Interviewer: How does a binder hold a largely helical site that mixes greasy side chains with acidic ones and exposed backbone? Here a nanobody faces a Flavobacteriaceae polyketide cyclase/dehydrase/lipid transport protein.

The target sequence: MKKQFIHNIEFQTPASSNSVYDFAKNVERRSEWISIIKKVELLDSPITVGSKFKENTNKGTMILEFTELKPNNKVRYKTIESKGLFADINWDIKETNGKSFVHISFSFQAKGFAKIILPLIFNKIKQGINEDIGILQGLLIS

The starting nanobody: EVQLVESGGGLVQAGGSLRLSCVASGITFNDKAMAWYRQPPGNERDWVATIHKSNSVYADSVKGRFTVSRDNAKNTLYLQMNSLEPEDTATYYCWDQANKIWGQGTLVTVSS

Structure prediction before any mutation:
């Protein structure tokens, strides 16, 4: 049984569910709010389920794949290639009375040597995510 | 060299006000996001407010009491803090998203 390390984020925004969905799907913009990401490159166009993108970070390169896309409601993608750390990121979006309620699940798994490292650094990962979400919220209202 | 320097912290009584400044050197401010964070004693750093272009967003705990603004001509980011409460006691940091740098922090202490 593989252990998952999960961090959940919830917030509300005056941005519409369409705007949030479009932003979440536009993964090239991840470098604008995620502090450790240097660059994101689309490997497939147009973006559909199964489309892949490459993410260059301070800790190496990952390739991720879109697994779910439901307009104005859900964006999900997961790591398919990395040096040992694998993420599954799931956005759930609801709109009520002109506000969007956003839930983002960050699920991490590790292979190889990263199995030892991930438990040791997960609190730092969670703290980094919490800080990044503040920037995300600012970008969504622009 | 790019630097951010916060100032304006100090000791204030509950209900009081302070204005923090964050002055940049070595860069010119742009339209990218800047933010304020705070670290209460013995706790994790918390997000306070983000400004992006001319729009701003606030953590629930400070909404209605704090105002973030910036003056690009002076390369200065501001945080106006009103109706201060003891739980606002923290070291306040500014963050520049474009250059991914932190300031060194300014301590705010709110006494009851």
């Amino acid at each position: 049984m593989k252990k998952q390390f999960i961090h959940n984020i919830e917030f509300q925004t005056p941005a519409s569910s369409n705007s949030v969905y479009d932003f979440a799907k536009n993964v090239e913009r991840r470098s604008e709010w995620i502090s450790i990401i240097k660059k994101v490159e689309l490997l497939d166009s147009p973006i559909t389920v199964g489309s892949k993108f490459k993410e260059n970070t301070n800790k190496g390169t990952m390739i991720l794949e879109f697994t779910e896309l439901k307009p104005n409601n859900k964006v999900r993608y997961k790591t398919i290639e990395s040096k040992g750390l694998f993420a599954d990121i799931n956005w759930d979006i609801k709109e009520t009375n002109g506000k969007s309620f956003v839930h983002i699940s960050f699920s991490f798994q590790a292979k190889g040597f990263a199995k030892i490292i991930l438990p040791l650094i997960f609190n730092k990962i969670k703290q980094g995510i919490n800080e990044d979400i503040g920037i995300l919220q600012g970008l969504l209202i622009s | 060299e790019v630097q951010l320097v916060e100032s304006g912290g100090g000791l204030v009584q509950a209900g009081g006000s302070l204005r923090l400044s964050c002055v940049a050197s070595g860069i010119t401010f742009n339209d990218k996001a800047m933010a304020w964070y705070r670290q209460p004693p013995g706790n994790e750093r918390d997000w306070v407010a983000t400004i992006h272009k001319s729009n701003s967003v606030y953590a629930d705990s400070v909404k209605g009491r704090f105002t973030v603004s910036r003056d690009n001509a002076k390369n200065t980011l501001y945080l106006q803090m009103n109706s201060l409460e003891p739980e606002d006691t923290a070291t306040y940091y500014c963050w520049d998203q474009a250059n991914k740098i932190w300031g060194q922090g300014t301590l705010v202490t709110v006494s009851s």

Designer: It needs both nonpolar packing and polar partners. Every structure and binding effect here is computed, not measured. Numbering runs sequentially along each chain, and mutations are always in the binder.

Interviewer: Would glutamine 97 to isoleucine loosen its hold?

Designer: Yes, the predicted hold loosens greatly. This CDR3 glutamine hydrogen-bonds to the target's Glu32 backbone and rests against Ile135. Isoleucine's side chain cannot make that bond, which may be why no reliable pose emerges.

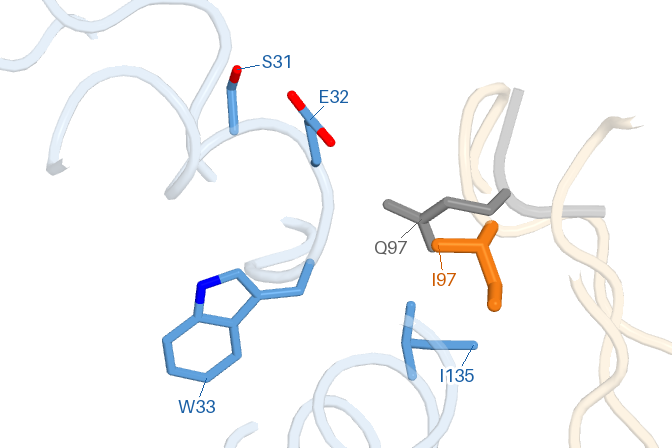
Glutamine 97 (gray) to isoleucine (orange), overlaid on the earlier pose, near target Glu32 and Ile135 (blue). Each close-up shows one of several predicted models, with close polar atoms joined by dashes; only those that persist from model to model count as bonds in the text.

Interviewer: Lysine 53 to arginine, asparagine 55 to serine and glutamine 97 to serine: gain, loss, or wash?

Designer: A predicted gain, making this the running best. In CDR2, Arg53 reaches target Ser142 where lysine has no steady partner, and Ser55 preserves the bond to target Ile141's backbone. Ser97 gives up glutamine's bond. No single mutation can take the credit.

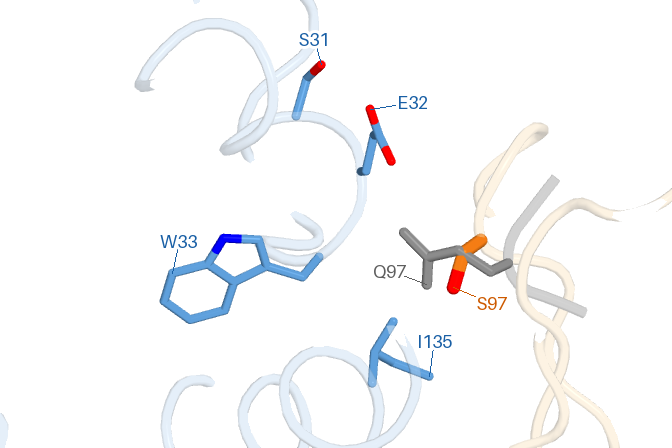
Glutamine 97 to serine, near target Glu32 and Ile135.

Interviewer: Would alanine 33 to phenylalanine, serine 56 to valine and lysine 100 to arginine strengthen the grip?

Designer: No, the modelled grip is far weaker, with no trustworthy pose. Binder Ala33 and Ser56 only graze the target, while Lys100 bonds to the backbone of target Ser31 and Ile34. Added bulk may interfere at any of these positions.

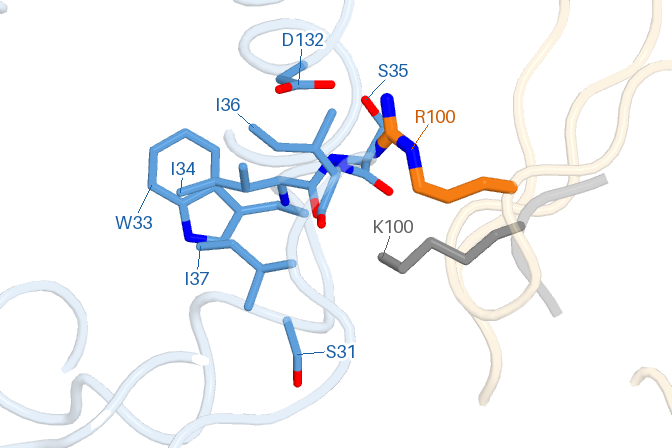
Lysine 100 to arginine, overlaid on the earlier pose, near target Ser31, Ile34 and Ser35.

Interviewer: Would histidine 52 to tryptophan with serine 56 to leucine disrupt binding?

Designer: Yes, severely in the prediction, leaving the pose uncertain. His52 lies against target Leu139 and hydrogen-bonds to Ser142. Tryptophan may be too large there, though leucine could share the blame.

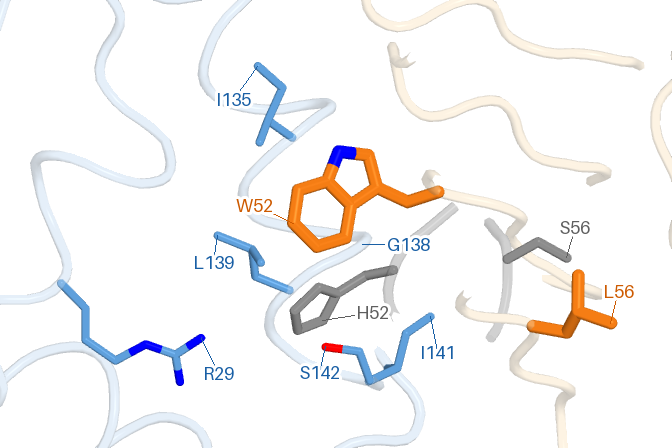
Histidine 52 to tryptophan and serine 56 to leucine, near target Leu139, Ile141 and Ser142.

Interviewer: Does arginine 53 to proline do anything at all?

Designer: Yes, predicted binding falls sharply, and no dependable pose remains. Proline removes the side chain touching target Ser142 and restricts the backbone, possibly distorting CDR2.

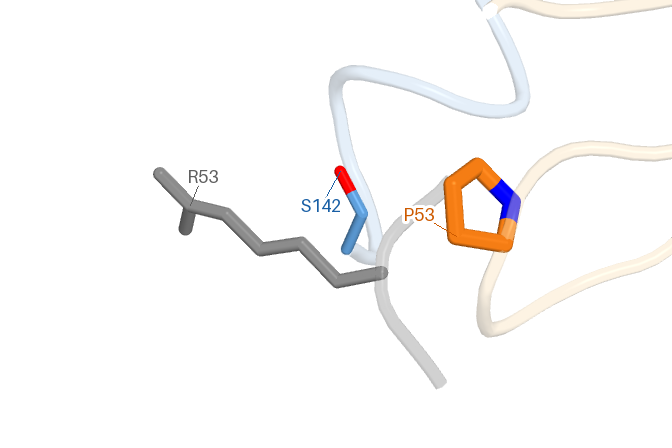
Arginine 53 to proline, near target Ser142.

Interviewer: Is serine 55 to isoleucine with serine 56 to tyrosine better than the running best, worse, or the same?

Designer: Far worse, as modelled, without a convincing pose. Losing the hydroxyl beside target Ile141's backbone could matter, as could crowding from two larger neighbours.

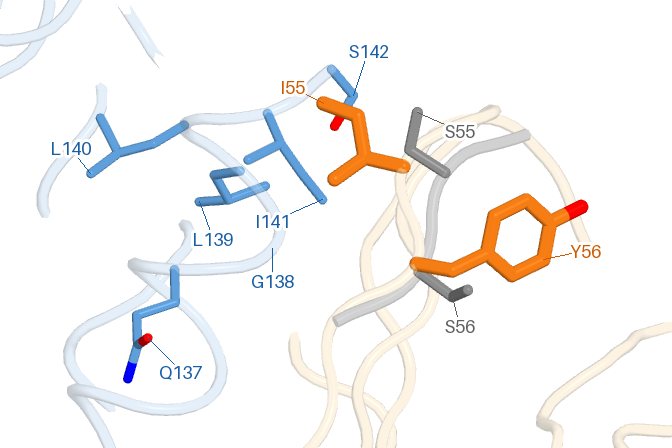
Serine 55 to isoleucine and serine 56 to tyrosine, overlaid on the earlier pose, near target Gln137 and Ile141.

Interviewer: Would you expect alanine 35 to threonine to loosen the hold?

Designer: Yes, the computed hold is much looser and the placement unclear. This CDR1 alanine just brushes target Ile135, and there may be no room for a branched, polar replacement.

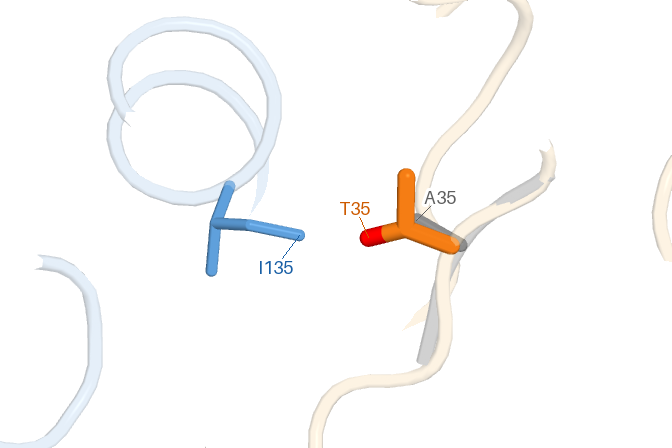
Alanine 35 to threonine, overlaid on the earlier pose, near target Ile135.

Interviewer: Quick check on alanine 35 to serine: gain, loss, or wash?

Designer: A large predicted loss, again with no reliable pose. Serine is only a little bigger than alanine, suggesting that a hydroxyl itself is unwelcome beside the target's nonpolar Ile135.

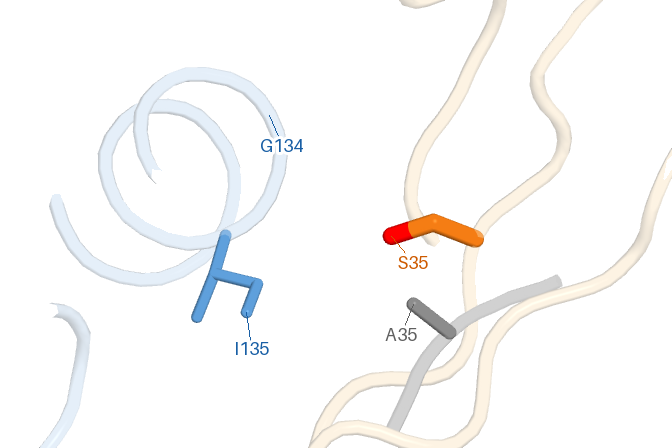
Alanine 35 to serine, near target Gly134 and Ile135.

Interviewer: Would histidine 52 to methionine with arginine 53 to histidine strengthen the grip?

Designer: No, the expected grip weakens drastically, and the pose is unresolved. Both original residues touch target Ser142. Methionine is a poor substitute for histidine's hydrogen bonding, but its effect isn't isolated.

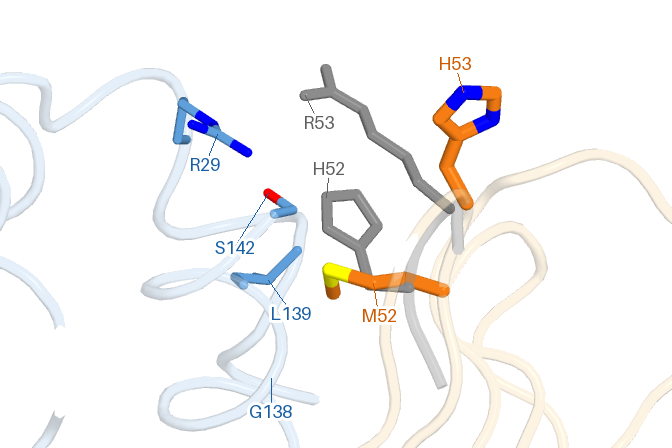
Histidine 52 to methionine and arginine 53 to histidine, near target Leu139 and Ser142.

Interviewer: Would alanine 35 to glycine, serine 55 to alanine and serine 97 to asparagine disrupt binding?

Designer: Yes, predicted binding weakens. Asn97 gains a bond to target Glu32's backbone, but Gly35 has no steady contact, Ala55 loses the bond to target Ile141, and Lys100 loses its bond to target Ile34. Those losses plausibly outweigh the gain.

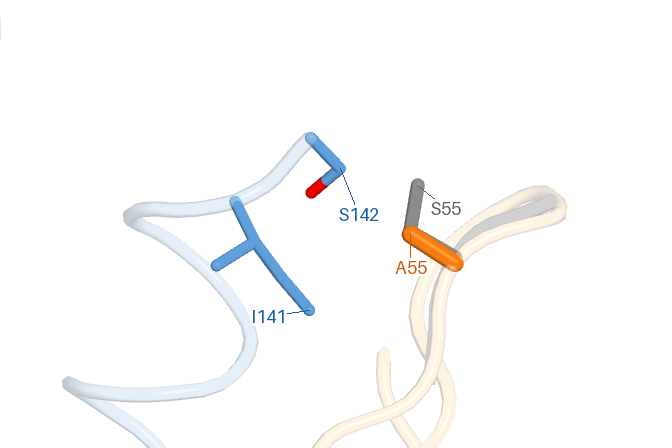
Serine 55 to alanine, near target Ile141 and Ser142.

Interviewer: Does serine 55 to isoleucine with serine 97 to arginine change anything?

Designer: Yes, it weakens modelled binding. Ile55 lies against target Gln137 and Ile141 without serine's hydrogen bond, and Arg97 bonds to target Trp33's backbone. The whole pose differs, so individual effects are hard to separate.

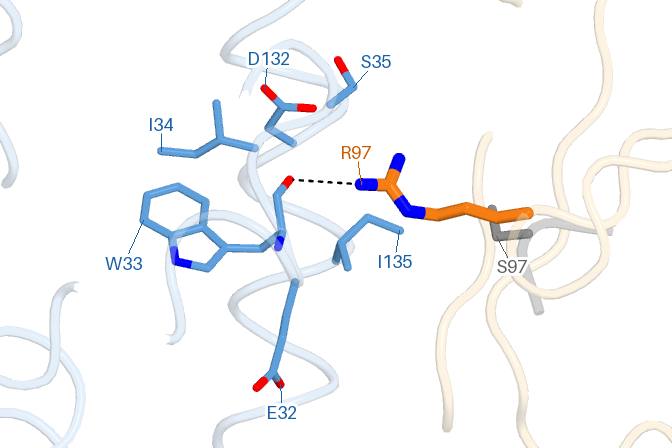
Serine 97 to arginine, with the old binder overlaid on the new pose, near target Trp33 and Ile135.

Interviewer: Is lysine 100 to tryptophan better, worse, or the same?

Designer: Far worse by prediction, with no credible pose. Lysine's flexible chain and amine reach the backbone of target Ser31 and Ile34, an arrangement a rigid indole probably cannot copy.

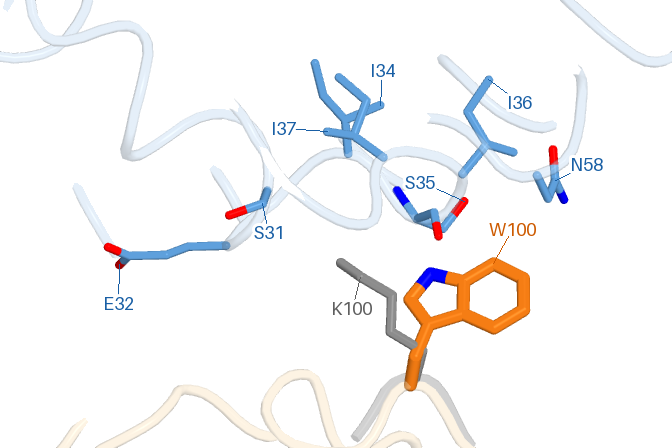
Lysine 100 to tryptophan, overlaid on the earlier pose, near target Ser31, Ile34 and Ser35.

Interviewer: Would serine 55 to aspartate with tryptophan 95 to tyrosine loosen the hold?

Designer: No, the predicted hold tightens, and this design becomes the running best. Asp55 stays against target Ile141 without the hydrogen bond. In CDR3, Tyr95 keeps target Ile135 but releases Ser35, while Ser97 now bonds to target Glu32's backbone and meets Ile135. The smaller ring may let the loop settle, though either mutation could be responsible.

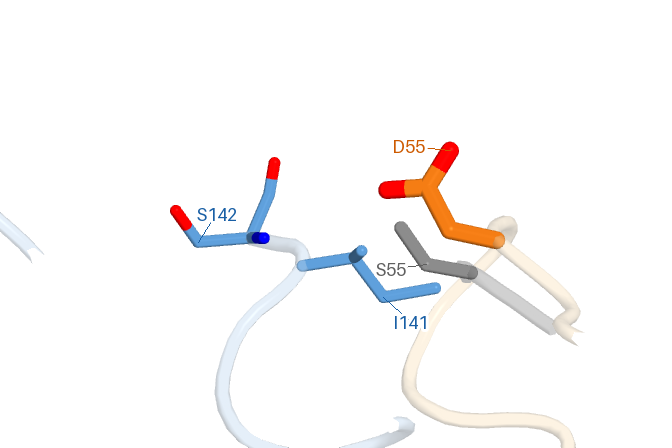
Serine 55 to aspartate, near target Ile141 and Ser142.

Interviewer: Aspartate 55 to glutamate: gain, loss, or wash?

Designer: A computed gain, carried forward as the running best. Glutamate keeps the charge and adds a methylene. Both residues sit against target Ile141, so the contacts don't explain the improvement.

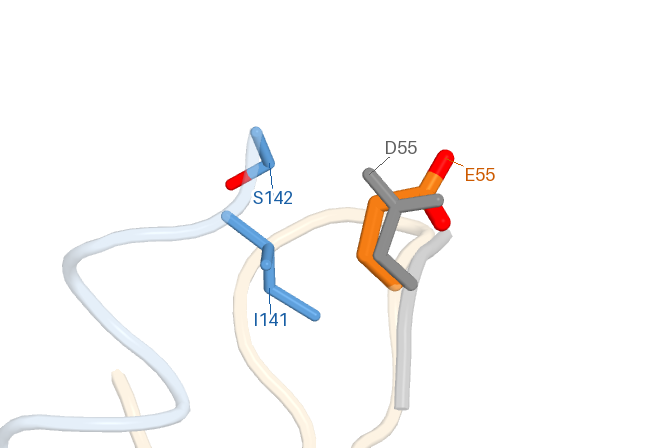
Aspartate 55 to glutamate, near target Ile141 and Ser142.

Interviewer: Would serine 97 to arginine strengthen the grip?

Designer: No, the predicted grip is much weaker. Arginine extends serine's backbone bonding from target Glu32 to Ser31 and Ile34, but Lys100 loses those last partners and shifts to target Ser35's backbone. The two positive side chains seem to compete.

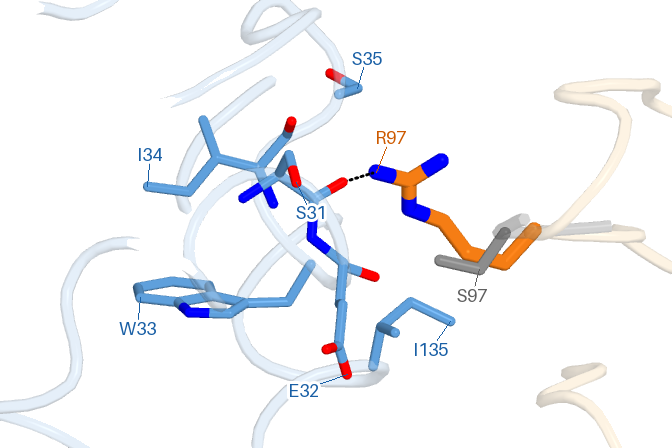
Serine 97 to arginine, near target Ser31, Glu32, Trp33 and Ile34.

Interviewer: Which design is best overall?

Designer: The one combining lysine 53 to arginine, asparagine 55 to glutamate, tryptophan 95 to tyrosine and glutamine 97 to serine. It is predicted to bind far better than the start, with a confidently modelled interface.

Its sequence: EVQLVESGGGLVQAGGSLRLSCVASGITFNDKAMAWYRQPPGNERDWVATIHRSESVYADSVKGRFTVSRDNAKNTLYLQMNSLEPEDTATYYCYDSANKIWGQGTLVTVSS

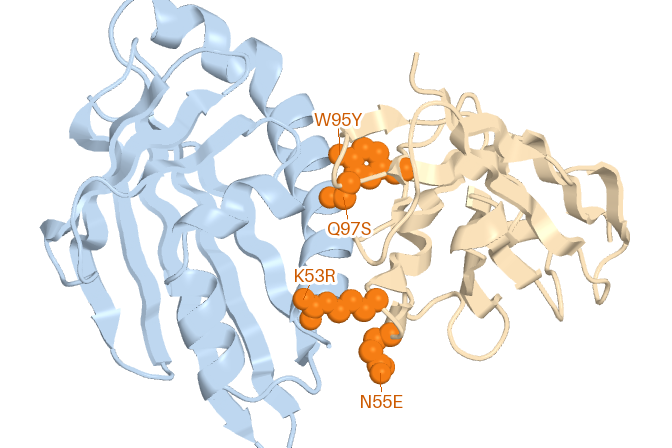
The final complex, with the target pale blue, the binder pale orange and side chains that differ from the start as orange spheres.

Interviewer: What does this target want from a binder?

Designer: The predictions favor packing along its helix, edged with hydrogen bonds. In the unchanged framework, Tyr37 and Arg45 engage target Glu131, the arginine through a salt bridge, while Trp47 and Val57 cover target Gly134, Gln137 and Ile141. In CDR2, they favor histidine at 52 bonding to target Ser142, and glutamate at 55 against Ile141. In CDR3, they favor tyrosine at 95 on target Ile135, with a small, polar serine at 97 and lysine at 100 bonding to target backbone.

Keep alanine at binder position 35, and avoid proline at 53, isoleucine or arginine at 97, and tryptophan at 100. Replacing His52 or enlarging binder positions 33 and 56 also looks risky, though that evidence comes only from combined mutations.